A nanobody against the bacterial protein AUJ75_00575

A tyrosine on one of the target's helices sits amid the site studied here, with hydrophobic side chains and an aspartate nearby. The target is UPF0102 protein AUJ75_00575, from bacteria, and the binder is a 123-residue nanobody. Nothing was measured in a laboratory: every structure and outcome below is a computer prediction.

Target sequence, possibly one domain of the protein: MHNTGKGRFGEAVAVRFLKKRGYSILNKNYRCRFGEMDIIAREGATLCFIEVKFRYDTRYGLPEESITPKKIFRLYKIADYYLSYNGLADISCRFDVVSIMKNEKGLLDIKVIKEAF

Starting nanobody: QVQLQESGGGLVQAGGSLRLTCALSERLSSSWTLGWFRQPPGKEREFVASLVLRFGYIHYTDSVKGRFTISRDNAENTLYLQMNSLKTEDTAVYYCAAIYGAGPLEEEDVDYWGQGTQVTVSS

In silico complex, binder last:
Amino acid sequence: MHNTGKGRFGEAVAVRFLKKRGYSILNKNYRCRFGEMDIIAREGATLCFIEVKFRYDTRYGLPEESITPKKIFRLYKIADYYLSYNGLADISCRFDVVSIMKNEKGLLDIKVIKEAF
Amino acid sequence: QVQLQESGGGLVQAGGSLRLTCALSERLSSSWTLGWFRQPPGKEREFVASLVLRFGYIHYTDSVKGRFTISRDNAENTLYLQMNSLKTEDTAVYYCAAIYGAGPLEEEDVDYWGQGTQVTVSS
């Protein structure tokens, strides 16, 4: 996900939603040589690597659609780099998606899909 | 230096099952990706399955999905490939492979290869 105006809005929405659900935010828009991770957070003892998906219309598909194997491997490389850099080997990890859908009336439908990949 | 040794190959009738074993000479950390390649007669070696140890992510080539299962016994330093519903086109020399890092198992990036084990599926 590129850091655009819509991406920043979606990220901000996701951060607020996650905090209300008991997550502790560790990083936003984490970058390394392998790419970008939207949100890194902790839910209890679990370190969560989180992608934010934002969509205006449900009639054409859902933000939580499958991620390609190529992107999954890239996200795993970013997570592996984060874990190694911070000395967090063998910590419980999970990859989640925050799905944000804005309907025609401007209302947001927000979901966390745990262990999405 | 890590050494990989495959076993469990042989002759089996179509529809049958085999379990391939890859013994590793030492315990590999979660920083590794393990997997299987195969080389059918007269063809290039091709990817079969991979297991990213750190995250438990498993990927199969399309032709084996639902029939093959990759797994690991961490206590015994052993990687397995359970092959069910075998077809004649599964006939190949099967290779165990390891790459350092959490990445795709690409032939040109493999750090350690096994010597291979022959699987022959007869009709």

Residues are numbered sequentially along each chain, not by an antibody scheme. At the outset, the nanobody's CDR2 loop lays Val52, Phe55, Tyr57 and His59 against the target's helical surface, while its Arg54 forms a salt bridge with target Asp80. CDR3 contributes Ala102 and Pro104. Each step makes substitutions in the parent sequence, the best nanobody so far, and is compared with it.

1. What happens with F55R+A102L, in CDR2 and CDR3? The variant ranks far worse, and no reliable pose emerges. In the parent, Phe55 nestles among target Tyr76, Ala79, Asp80, Leu83 and Phe95, while Ala102 touches Tyr76 and Asp80. Arginine may suit those largely hydrophobic surroundings poorly, and leucine may crowd its spot, but the effects cannot be separated.

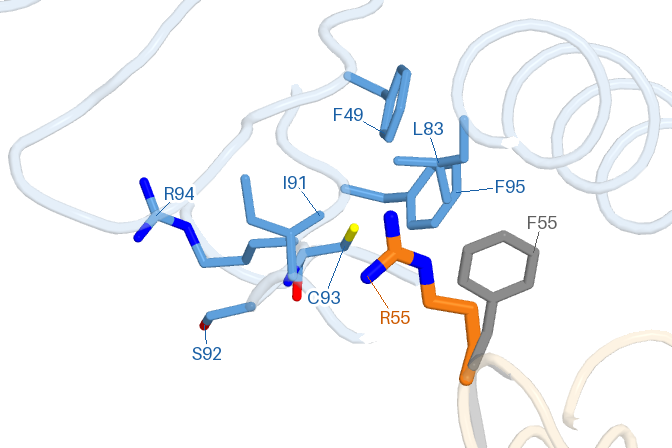
F55R, overlaid on the parent's pose near target Phe49, Leu83 and Phe95, with the old side chain gray, the new one orange and target residues blue. Throughout, dashed lines are the polar contacts of just the one model drawn; the text goes by what most predictions agree on, which may be fewer bonds.

2. How does G56R+A102S fare in the same loops? It brings a predicted gain and becomes the parent sequence. Gly56 had no stable contact, whereas Arg56 forms a salt bridge with target Glu115. Ser102 stays against target Tyr76 and hydrogen-bonds to Asp80 through both backbone and side chain. Nearby, the binder's Phe55 trades target Leu83 for Cys93, and its Val52 leaves Phe73. Both substitutions supply partners for acidic groups, a plausible benefit, though neither is tested alone.

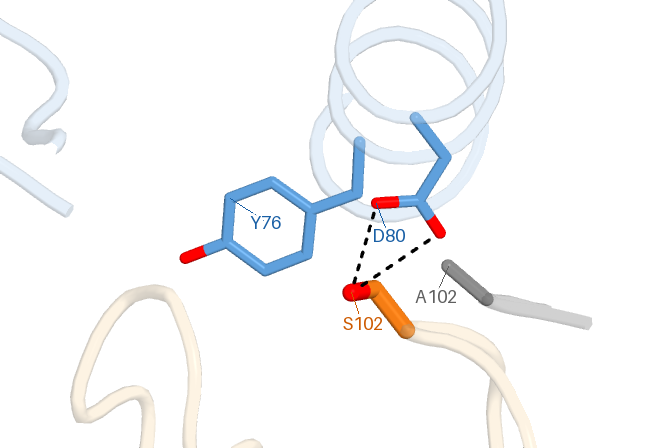
A102S with target Tyr76 and Asp80.

3. What does S30A+P104G, in CDR1 and CDR3, do? It is predicted to diminish binding greatly, leaving no dependable pose. Ser30 only grazes target Ala89 in the parent, while Pro104 rests on target Phe73. Glycine removes that ring and frees the backbone, which could loosen CDR3, but this pair alone cannot show which substitution matters.

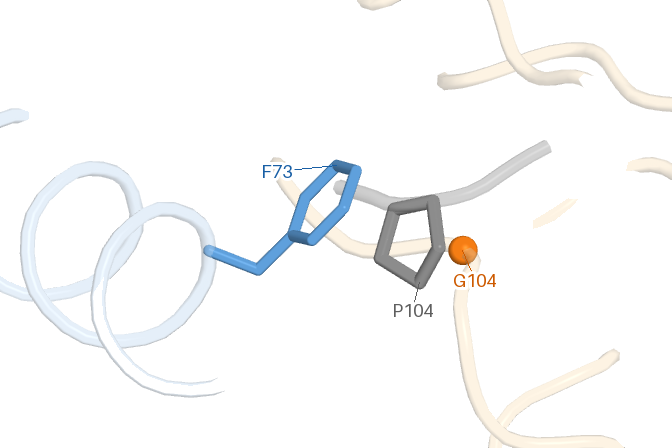
P104G beside target Phe73.

4. And R54S+P104E? This pair ranks far worse, with no convincing placement on the target. The parent's Arg54 pairs with target Asp80, lies against Leu83 and hydrogen-bonds to the backbone of Ala89. Serine lacks both the reach and the charge for that role. Glutamate at 104 would also put a negative charge by target Phe73, so either change could be responsible.

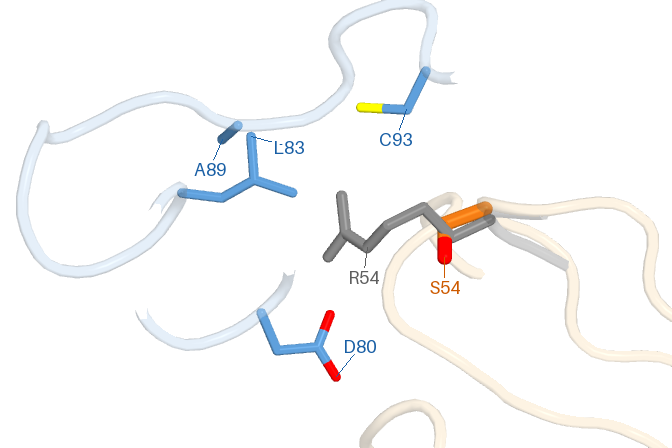
R54S with target Asp80, Leu83, Ala89 and Cys93.

5. What about P104G by itself? The result is a predicted loss. Gly104 makes no lasting contact where proline lay against target Phe73, suggesting that the ring's surface, its rigidity or both are useful. The loss is smaller than in step 3, so S30A probably added to the damage there.

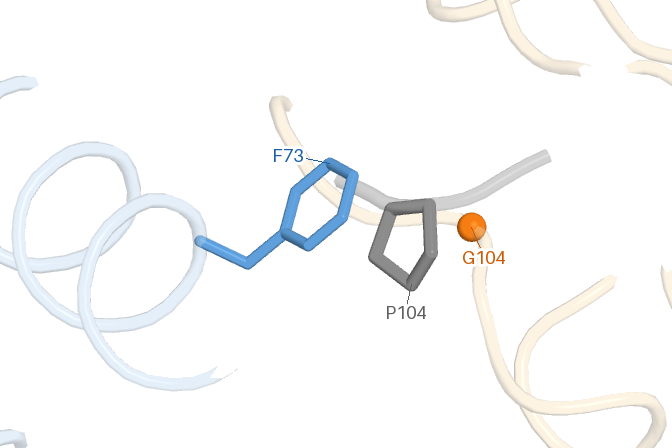
P104G and target Phe73.

6. Where does P104G+E106D, both in CDR3, land? It ranks far worse than the parent, and the model cannot settle on a pose. Glu106 has no persistent contact with the target, yet the pair does worse than P104G alone. Contacts do not explain the difference; perhaps the shorter aspartate further disturbs a loop already loosened by glycine.

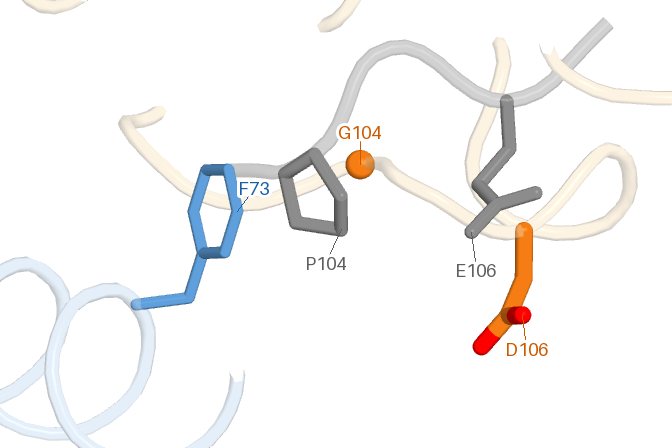
P104G+E106D, with target Phe73 drawn.

7. What comes of Y57F, which removes a hydroxyl from CDR2? The substitution is predicted to diminish binding. Phe57 touches target Ile72, Phe73 and Tyr76 just as Tyr57 does, so the contacts offer no explanation. The hydroxyl may suit a partly solvent-exposed position, but that is conjecture.

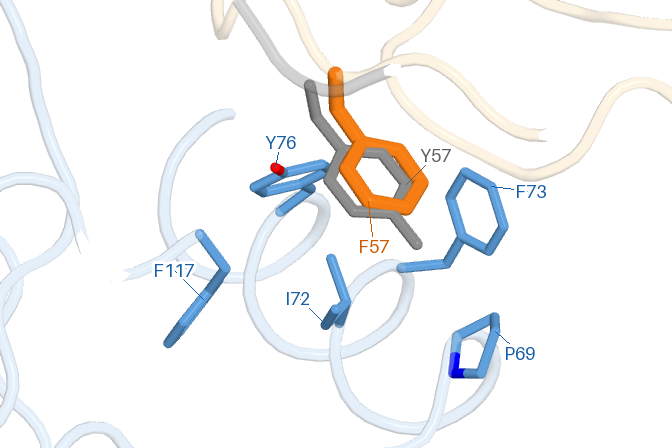
Y57F among target Pro69, Ile72, Phe73, Tyr76 and Phe117.

8. How does the neighboring substitution I58K compare? It ranks better and is carried forward, joining G56R+A102S in the parent sequence. Neither Ile58 nor Lys58 engages the target consistently, so no direct contact accounts for the predicted gain. Lysine may simply be more comfortable at a position that presumably faces solvent.

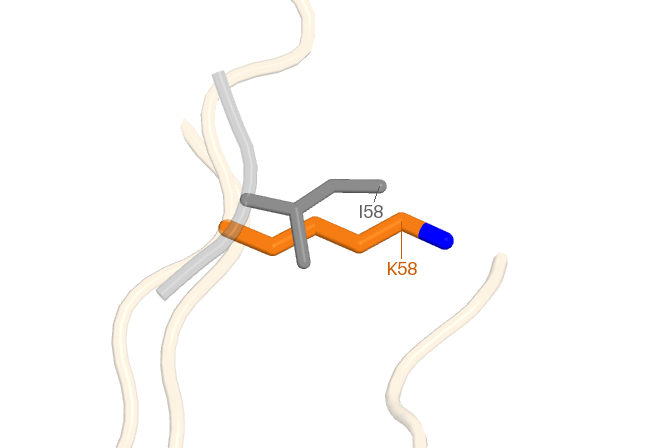
I58K, with no target residue close enough to draw.

9. What if CDR3 receives an aromatic ring, through P104F? A predicted loss follows. Phe104 still lies against target Phe73, so touching that residue is evidently not enough. Since glycine and phenylalanine both fall short, proline's compact shape and restricted backbone may matter more than side-chain bulk.

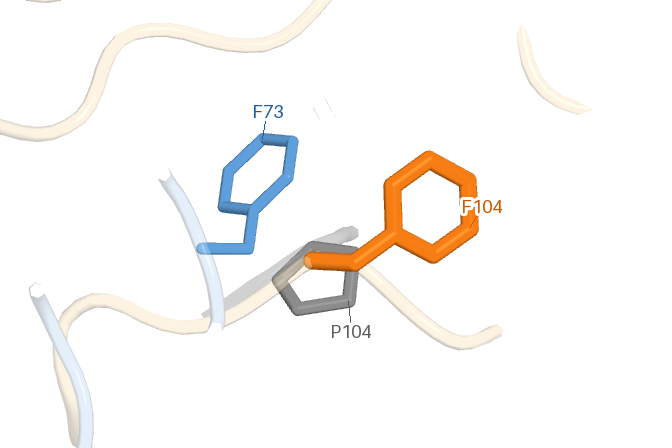
P104F next to target Phe73.

10. How do the isoleucines of Y57I+P104I perform? They rank far worse, and the complex has no trustworthy pose. In the parent, Tyr57 spans target Ile72, Phe73 and Tyr76, and Pro104 also meets Phe73. Isoleucine is hydrophobic, but its branched shape probably mimics neither ring well. The share due to each substitution is unknown.

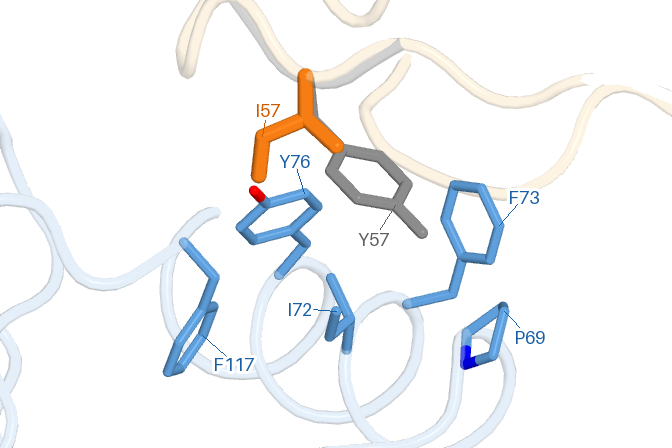
Y57I, overlaid on the parent's pose near target Ile72, Phe73 and Tyr76.

11. What is the effect of R54N+S102N? The predicted loss is large, and no pose can be assigned with confidence. Both original residues engage target Asp80, Arg54 by a salt bridge and Ser102 by hydrogen bonding. Asparagine can donate hydrogen bonds, but it is neutral, shorter than arginine and bulkier than serine, so it may miss the geometry at either position.

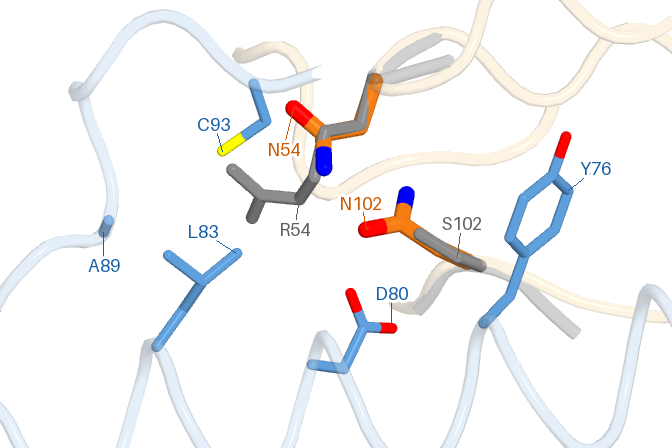
R54N+S102N, overlaid on the parent's pose near target Tyr76, Asp80, Leu83 and Ala89.

12. What happens when F55M+Y57M puts flexible chains into CDR2? The variant ranks far worse, and its pose shifts. The current parent's Phe55 sits among target Phe49, Tyr76, Ala79 and Phe95. Met55 loses both phenylalanines, adding Asp80, Leu83 and Cys93, with a backbone hydrogen bond to the last. Met57 keeps target Tyr76 but exchanges Ile72 and Phe73 for Cys93 and Phe95. The binder's Arg56 swaps target Glu115 for Asp90, and its His59 leaves Pro69 and Phe73. Together, the original rings seem to hold the loop in register.

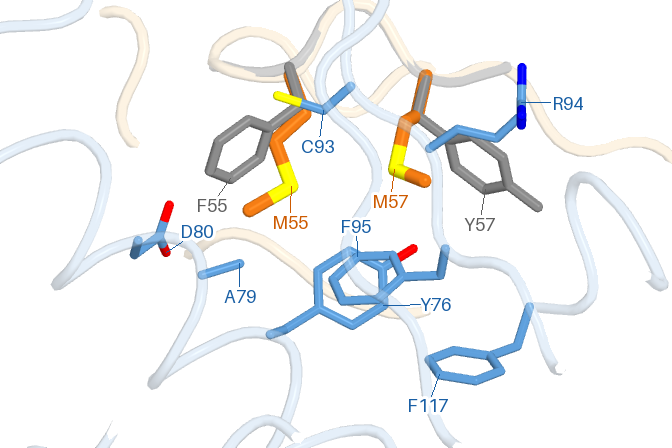
F55M+Y57M, with the parent overlaid on the variant's pose near target Tyr76, Ala79, Cys93 and Phe95.

13. What does Y100R+P104G do to CDR3? It ranks worse. Neither tyrosine nor arginine at 100 holds a contact with the target, and Gly104 merely brushes target Phe73. The outcome resembles that of P104G alone on the previous parent, so the missing proline may be explanation enough.

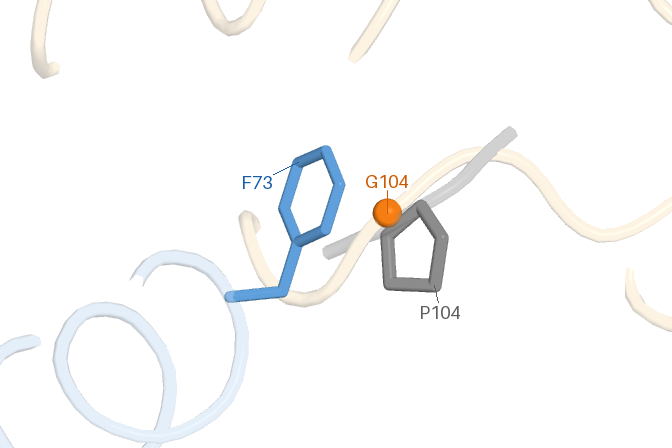
P104G with target Phe73.

14. How about R54F+F55W, at adjacent CDR2 positions? This is predicted to diminish binding sharply. Phe54 keeps target Leu83 but gives up the Asp80 salt bridge and the hydrogen bond to Ala89. Trp55 retains the old ring's partners, adds target Leu83 and Cys93, and hydrogen-bonds to Asp80. Elsewhere, the binder's Val52 and Ser102 lose their packing against target Tyr76, and its Arg56 loses Glu115. The added contacts apparently fail to repay those forfeited.

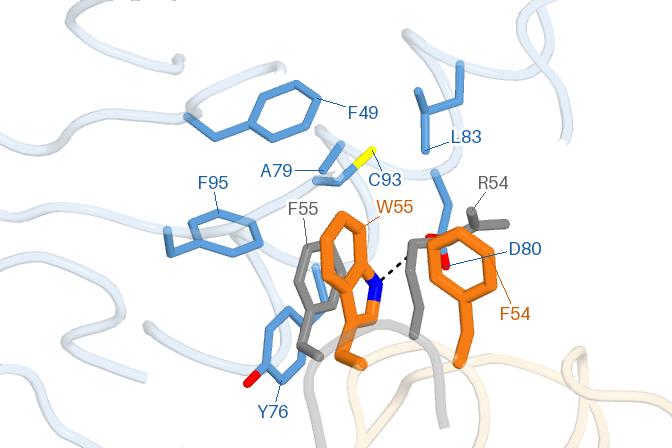
R54F+F55W among target Phe49, Tyr76, Asp80, Leu83 and Phe95.

15. And the combination F55W+P104L? It ranks far worse. Trp55 again reaches target Leu83 and Cys93 and hydrogen-bonds to Asp80, but here it misses Phe49. Leu104 preserves contact with target Phe73. The binder's Val52 moves from target Tyr76 to Phe73, its Ser102 stops packing against Tyr76, and its Arg54 leaves Leu83. Both tryptophan variants disturb the packing around Tyr76, hinting that this ring is too large, although it is never tested alone.

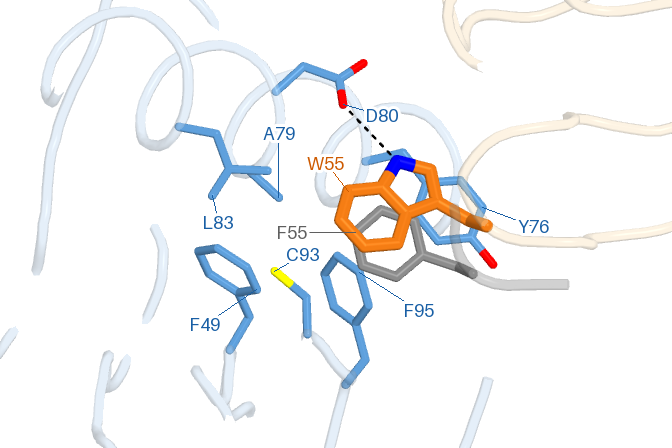
F55W among target Phe49, Tyr76, Ala79, Asp80 and Phe95.

16. What does H59F, further along CDR2, bring? It brings a large predicted loss. His59 touches target Pro69 and Phe73, whereas Phe59 keeps Phe73 and trades Pro69 for Tyr76. The binder's Tyr57 also loses target Phe73 and picks up Phe117. The larger, nonpolar ring probably nudges this neighbor out of its preferred place.

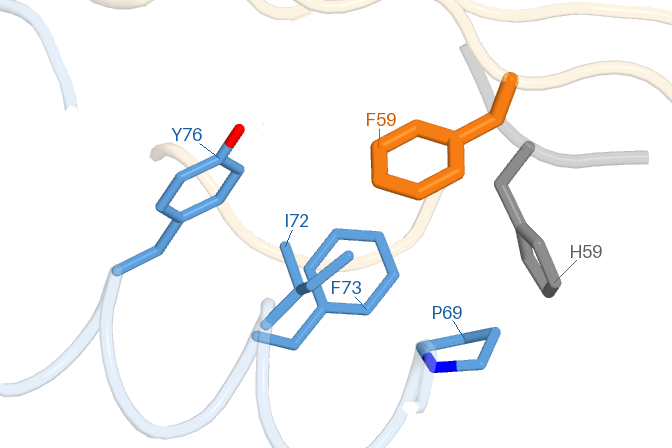
H59F with target Pro69, Ile72, Phe73 and Tyr76.

The best design overall is the one from step 8, carrying G56R+I58K+A102S. It ranks far better than the starting nanobody, and its predicted interface is of moderate confidence.

Final nanobody: QVQLQESGGGLVQAGGSLRLTCALSERLSSSWTLGWFRQPPGKEREFVASLVLRFRYKHYTDSVKGRFTISRDNAENTLYLQMNSLKTEDTAVYYCAAIYGSGPLEEEDVDYWGQGTQVTVSS

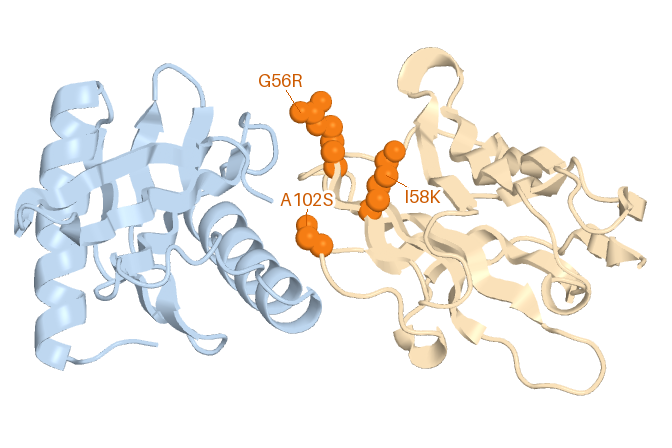
The whole final complex, with the target pale blue, the binder pale orange and side chains that differ from the start as orange spheres.

The predictions favor a binder that fits closely around target Tyr76 and Phe73. CDR2 carries most of the interface: Val52 against Tyr76, a phenylalanine at 55 among Phe49, Tyr76, Ala79 and Phe95, a tyrosine at 57 across Ile72, Phe73 and Tyr76, and a histidine at 59 by Pro69 and Phe73. In CDR3, the predictions prefer proline at 104, against Phe73, to every replacement tried.

For the target's acidic residues, the favored partners are long, positive side chains, Arg54 for Asp80 and Arg56 for Glu115, plus a small hydrogen-bond donor, Ser102, for Asp80. The evidence for these, as for Phe55, comes from paired substitutions. Lysine is preferred to isoleucine at 58 despite having no stable target contact.

The predictions argue against removing the charge at 54, replacing Pro104, using phenylalanine at 57 or 59, or exchanging the rings at 55 and 57 for flexible chains. Extra bulk and new contacts bring no predicted benefit here when they displace the existing fit.